The target is a PilZ domain-containing protein from Oceanospirillales, possibly just one domain of it: MGAKKDQGVNPNRRMKERLPIPDLSIRVRQRSIFSLASDWRAAAGVDFNRYGLALQCNMPYKKGNRLYLSFRGPYISLDNVAAQVVSCERSGEGFRVGAVFLYWQEEEQYDVSFDNSLSRIERIYHDQYYSKASA

The starting binder is a nanobody, numbered sequentially along its chain: QVQLVETGGGLVQPGGSLRLSCTASGFTVSSYEMTWYRQAPGKQRELVAVIFRRGGRTNYTDSVRGRFTISRDNTKNMVYLQMNSLKPEDTAVYYCNVLGYDSWGQGTQVTVSS

All structures and binding effects here are computed predictions, not measurements.

The nanobody's Val2, Phe27, Tyr32, Val98 and Tyr101 gather around Val9 in the target's N-terminal loop. Its Glu33 and Asp102 form salt bridges with target Arg13 and Lys16, respectively, while CDR2 and nearby framework residues lie along the target's largely helical stretch from Glu107 to Arg123.

Does Leu99 to Arg, replacing a CDR3 residue that rests against target Arg13 and Tyr110, damage the interface?

Yes, predicted binding suffers greatly, and no reliable pose emerges. A positive charge beside target Arg13 is probably a poor substitute for hydrophobic packing.

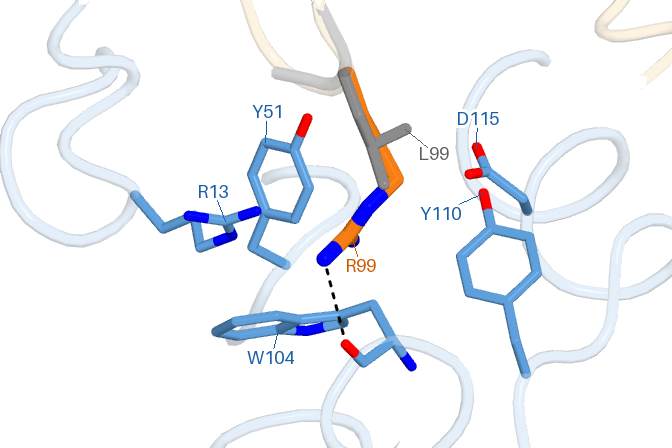
Leu99 to Arg near target Arg13 and Tyr110, with the old side chain gray, the new one orange and target residues blue. Each close-up shows one of several predicted models, with close polar atoms joined by dashes; a bond that most other predictions lack is treated as absent in the text.

Does Phe27 to Tyr, where CDR1 touches target Val9, tend to improve or spoil binding?

It seems to do neither in the prediction, so the starting design remains the running best. The tyrosine finds no lasting contact, the pose shifts, and binder Val2 and Tyr32 lose some packing on the target's loop. Those particular contacts may contribute little.

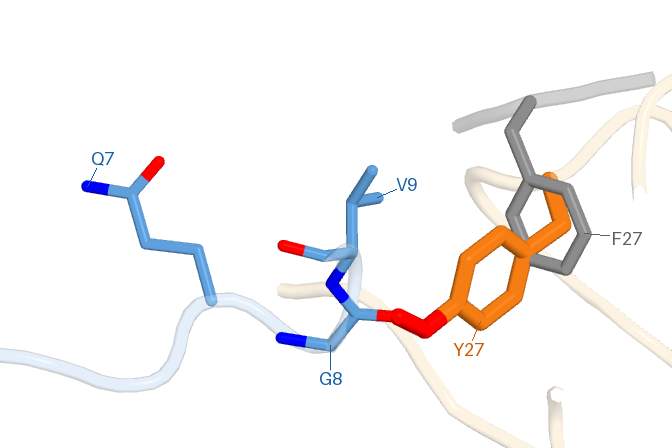
Phe27 to Tyr beside target Gln7, Gly8 and Val9.

Suppose Tyr101 to Asp and Asp102 to Asn are introduced in CDR3, where the old residues meet target Val9 and Lys16, respectively. What happens?

Binding is expected to weaken, and the binder cannot be placed with confidence. Losing either the ring against valine or the charge facing lysine could be responsible.

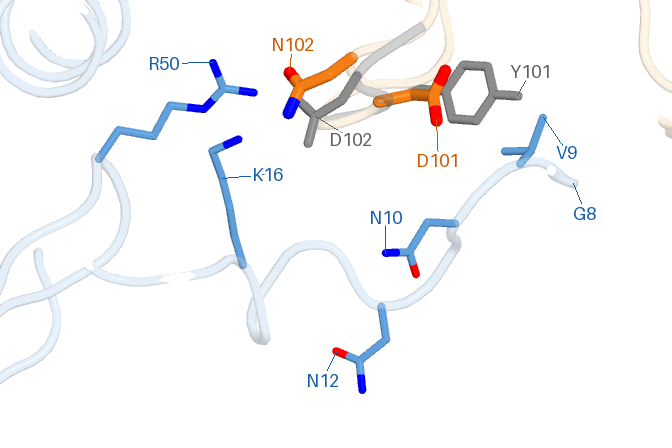
Tyr101 to Asp and Asp102 to Asn, with target Val9, Lys16 and Arg50.

Binder Leu99 leans on target Arg13 and Tyr110, and binder Tyr101 on target Val9. Do Leu99 to Arg and Tyr101 to Ser together harm the interface?

Yes, modelled binding falls sharply, leaving no dependable pose. The arginine alone already causes a large drop, so this design says little about the serine.

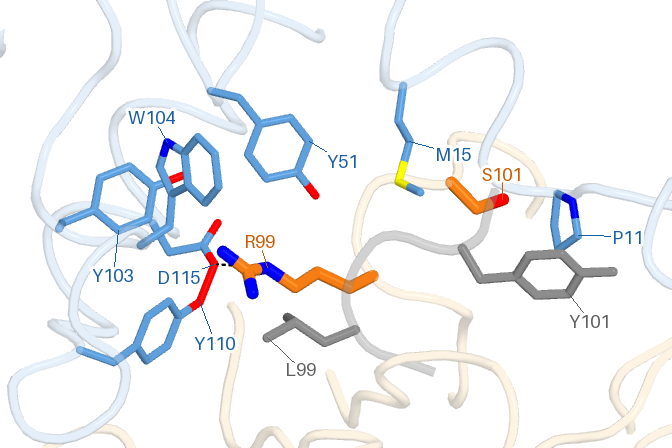
Leu99 to Arg and Tyr101 to Ser, with target Pro11, Trp104 and Tyr110.

Do Glu33 to Ala and Arg53 to Asn help or hurt, given that the CDR1 glutamate pairs with target Arg13 and the CDR2 arginine has no regular partner?

They hurt predicted binding badly, and the pose is uncertain. The loss of a salt bridge is a plausible cause, though an indirect effect on the shape of CDR2 is also possible.

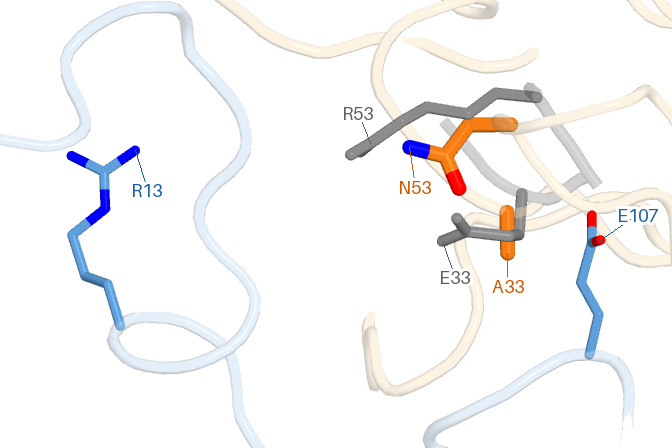
Glu33 to Ala and Arg53 to Asn, with target Arg13 and Glu107.

What happens if Asp102 to Gly removes the binder side chain that pairs with target Lys16?

Computed binding becomes much weaker, with no clear placement of the binder. Glycine offers the lysine no charge and may also make CDR3 more flexible.

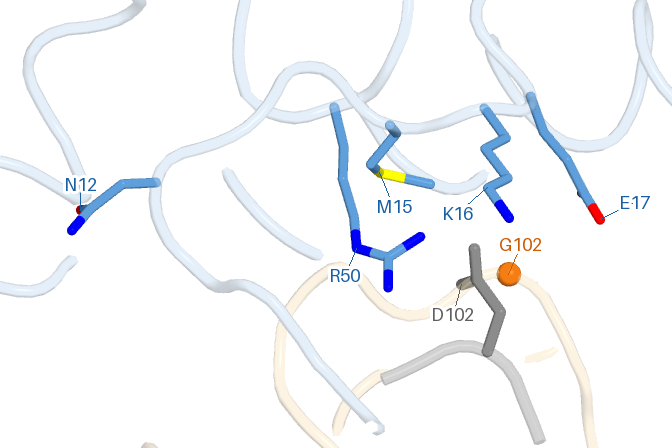
Asp102 to Gly near target Lys16 and Arg50.

In CDR1, Tyr32 covers target Val9 and Pro11, and in CDR2, Phe52 lies against target Glu107 and Tyr110. Do Tyr32 to Glu and Phe52 to Tyr damage the interface?

Yes, binding is predicted to suffer severely, and no trustworthy pose is found. One replacement puts a charge against nonpolar residues, and the other adds a hydroxyl that may lack room or a partner. Their effects cannot be separated.

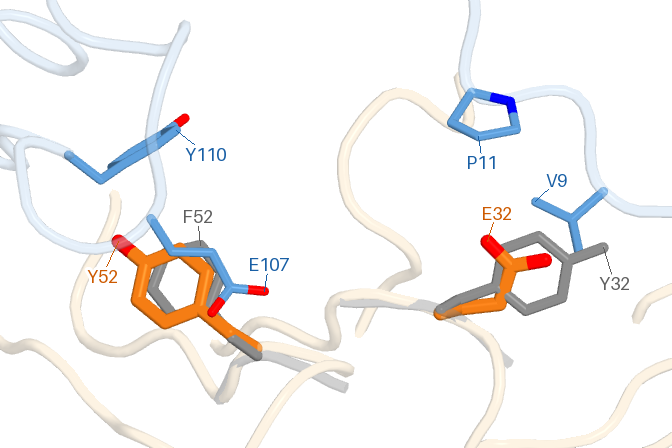
Tyr32 to Glu and Phe52 to Tyr, laid onto the earlier design's pose, with target Val9, Pro11, Glu107 and Tyr110.

Does Asn59 to Phe improve or spoil binding, when this CDR2 asparagine hydrogen-bonds to the target backbone at Tyr110 and touches Val112?

It spoils predicted binding by a wide margin, and the new contacts are unresolved. Phenylalanine's side chain cannot make that hydrogen bond, and its rigid ring may fit poorly against the backbone.

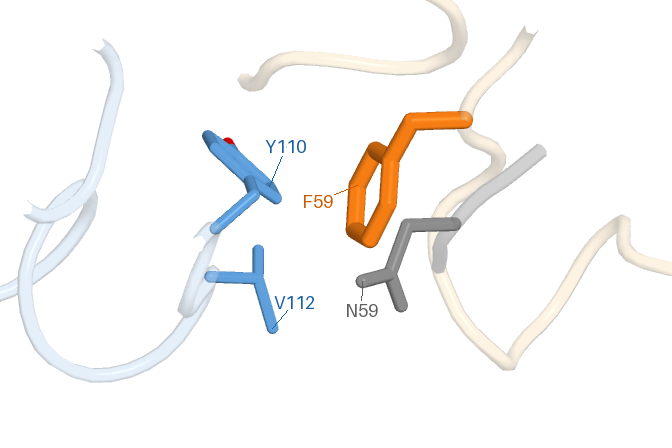
Asn59 to Phe beside target Tyr110 and Val112.

Suppose Asp102 to Gln replaces the binder's salt-bridge partner for target Lys16. How does binding respond?

It is expected to weaken greatly, and no convincing pose appears. Glutamine can hydrogen-bond but is neutral, which suggests that polarity alone is not enough here.

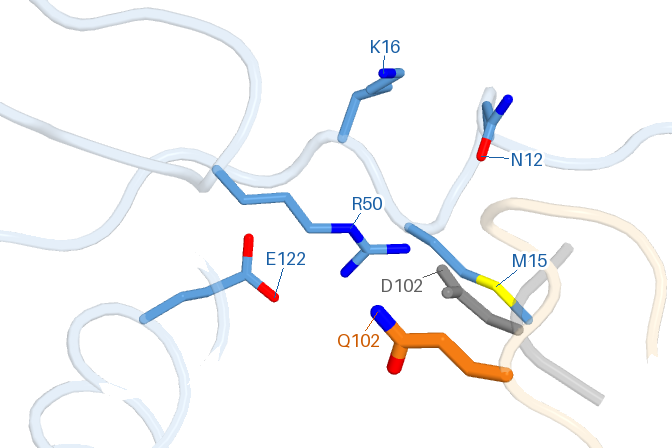
Asp102 to Gln with target Asn12, Lys16 and Arg50.

Arg54 in CDR2 only grazes target Glu107, while Val98 in CDR3 nestles against target Val9 and Pro11. Are Arg54 to Gln and Val98 to Glu harmful?

Yes, modelled binding drops steeply, without a credible pose. Pressing a carboxylate against nonpolar residues seems the likelier cause, although neither replacement is tested alone.

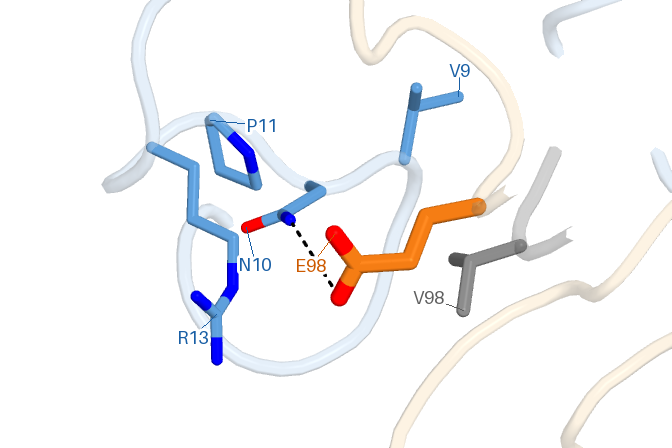
Val98 to Glu near target Val9, Pro11 and Arg13.

Does Asp102 to Glu, which lengthens the binder acid paired with target Lys16, tend to improve or spoil binding?

It improves predicted binding, and this design becomes the running best. Glu102 keeps the salt bridge to target Lys16 and adds one to Arg50. The extra methylene probably lets the charge reach both. Since the similarly sized glutamine fares poorly, length appears useful only together with charge.

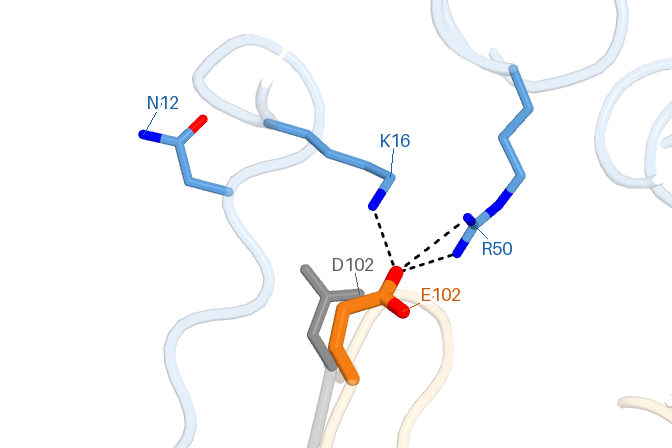
Asp102 to Glu with target Asn12, Lys16 and Arg50.

In the running best, binder Glu33 sits near the like charge of target Glu107, and binder Leu99 still touches target Arg13 and Tyr110. What happens with Glu33 to Asp and Leu99 to Trp?

Computed binding weakens, so the pair is not kept. Trp99 contacts target Tyr103, Trp104 and Tyr110 and hydrogen-bonds to Asp115, while binder Asp33 just brushes Trp104. The pose shifts, creating some new contacts, but binder Asn59 loses its backbone hydrogen bond and Arg57 leaves target Glu108. These losses in CDR2 may outweigh the gains.

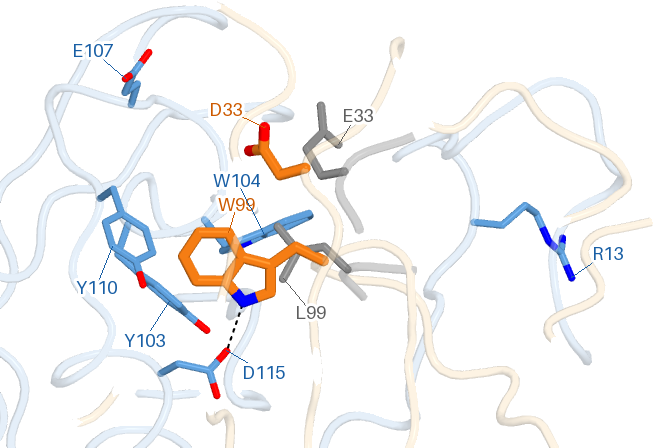
Glu33 to Asp and Leu99 to Trp, with target Tyr103, Trp104, Glu107, Tyr110 and Asp115.

Binder Asn59 holds the backbone of target Tyr110 and touches Val112, while binder Leu99 meets target Arg13 and Tyr110. Do Asn59 to Gln and Leu99 to Trp damage the interface?

No, they are predicted to benefit binding, and both join Glu102 in the running best. Gln59 hydrogen-bonds to the target backbone at both Tyr110 and Val112. Trp99 settles among target Tyr51, Trp104 and Tyr110, with hydrogen bonds to Tyr110 and Asp115. Elsewhere, binder Val50 gains contact with Tyr110, and Glu33 is no longer close to target Glu107. The indole probably fills this aromatic site better than leucine, while the longer amide may keep CDR2 anchored beside it.

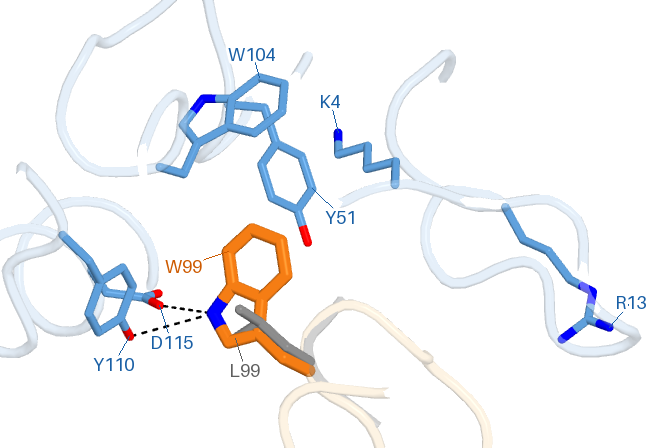
Leu99 to Trp among target Tyr51, Trp104, Tyr110 and Asp115.

Do Ser31 to Asp and Glu33 to Asp help or hurt, now that neither CDR1 residue has a steady hold on the target?

They help modelled binding, and both are carried forward. Asp31 forms a salt bridge with target Lys5. Asp33 touches target Met1 and hydrogen-bonds to the backbone of Gly2, though it lies near the like charge of Glu107. Together they seem to secure the target's N-terminus, but neither can take sole credit. Asp33 also appears in an earlier, less favored design, so its value may depend on its neighbors.

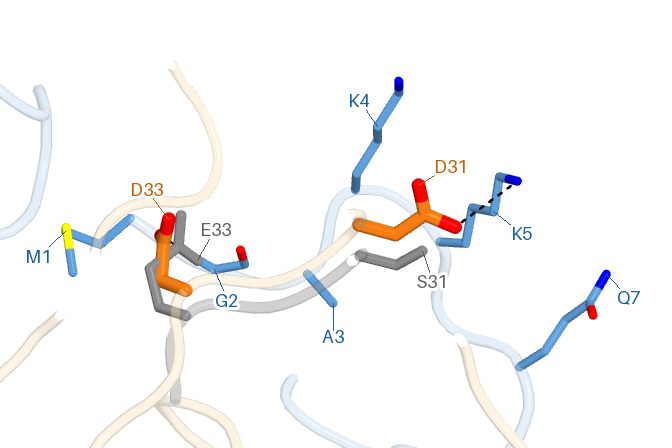
Ser31 to Asp and Glu33 to Asp beside target Met1, Gly2 and Lys5.

Suppose Trp99 to Leu restores the binder's original residue, where tryptophan now touches target Met1, Arg13, Tyr51, Trp104 and Tyr110 and hydrogen-bonds to Tyr110 and Asp115. What happens?

Predicted binding weakens greatly, so tryptophan stays. Leucine reaches only Tyr110, the pose shifts, and binder Asp33 and Val98 lose their contacts with the target's N-terminal loop. This single replacement isolates the value of the large ring, which appears to support the surrounding interface as well as its own site.

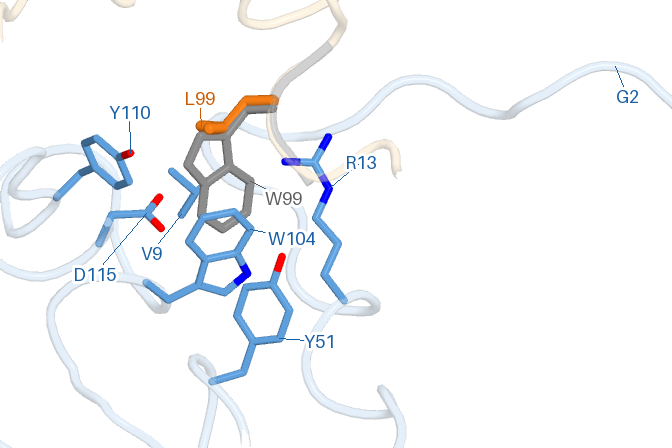
Trp99 to Leu with target Arg13, Tyr51, Trp104 and Tyr110.

Does Arg57 to Tyr, at a CDR2 position now salt-bridged to target Glu107, harm the interface?

Yes, computed binding suffers heavily, and arginine is retained. The tyrosine rests against target Glu108 and hydrogen-bonds to it, but the salt bridge is gone and binder Gln59 loses its hydrogen bonds to the target backbone. The new contact apparently cannot repay those losses.

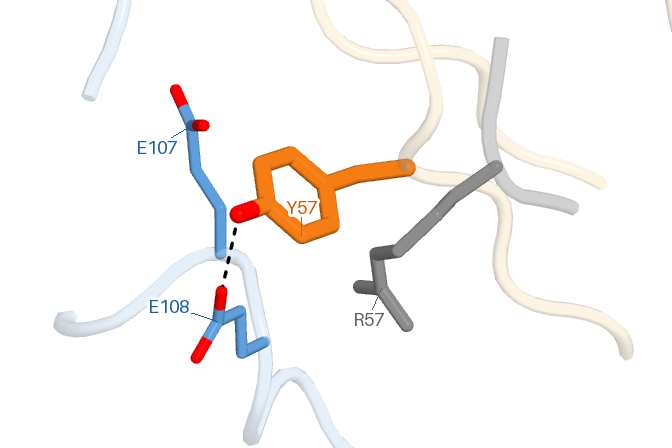
Arg57 to Tyr beside target Glu107 and Glu108.

Binder Arg54 skims target Glu107, and binder Glu102 pairs with target Lys16 and Arg50. Do Arg54 to Phe and Glu102 to Gln improve or spoil binding?

They are expected to spoil it severely, and with no reliable pose there are no new contacts to inspect. The running best is unchanged. Removing the charge at position 102 is the likely cause, consistent with every other design that is neutral there, though the phenylalanine may contribute.

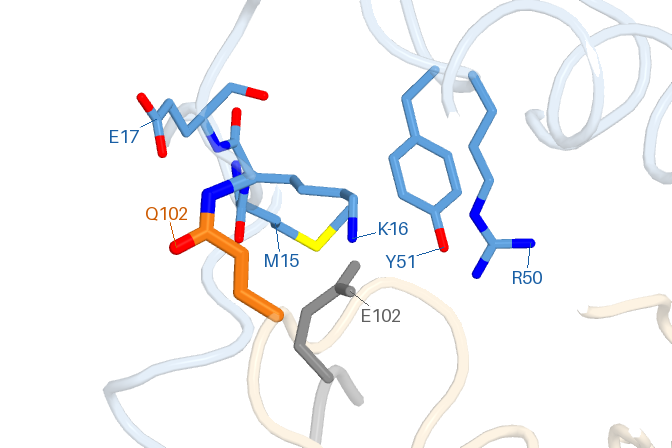
Glu102 to Gln near target Lys16, Arg50 and Tyr51.

The best design overall carries Ser31 to Asp, Glu33 to Asp, Asn59 to Gln, Leu99 to Trp and Asp102 to Glu. Its predicted binding is far better than that of the start, and its interface is modelled with moderate confidence.

Its sequence is: QVQLVETGGGLVQPGGSLRLSCTASGFTVSDYDMTWYRQAPGKQRELVAVIFRRGGRTQYTDSVRGRFTISRDNTKNMVYLQMNSLKPEDTAVYYCNVWGYESWGQGTQVTVSS

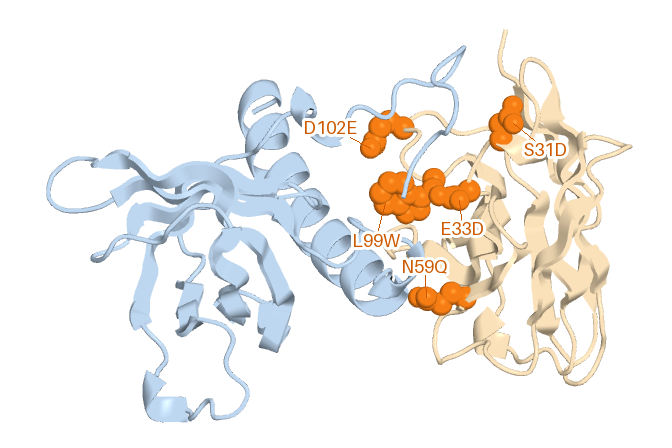
The final complex, with the target pale blue, the binder pale orange and the side chains that differ from the start as orange spheres.

What, then, does this target want from a binder?

The predictions most clearly favor two CDR3 features: tryptophan at 99 for the aromatic site formed by target Tyr51, Trp104 and Tyr110, and an acid at 102, preferably glutamate, to reach target Lys16 and Arg50. In CDR2 they favor arginine at 57 opposite target Glu107, and an amide at 59 to bond with the target backbone, with glutamine the choice alongside Trp99. Aspartates at 31 and 33 are favored as a pair for engaging the target's N-terminus.

They disfavor a neutral residue at 102, arginine or a return to leucine at 99, tyrosine at 57 and phenylalanine at 59. Less certainly, because the evidence comes from combined replacements, they favor keeping binder Tyr32, Val98 and Tyr101 around target Val9 and keeping acids out of those positions.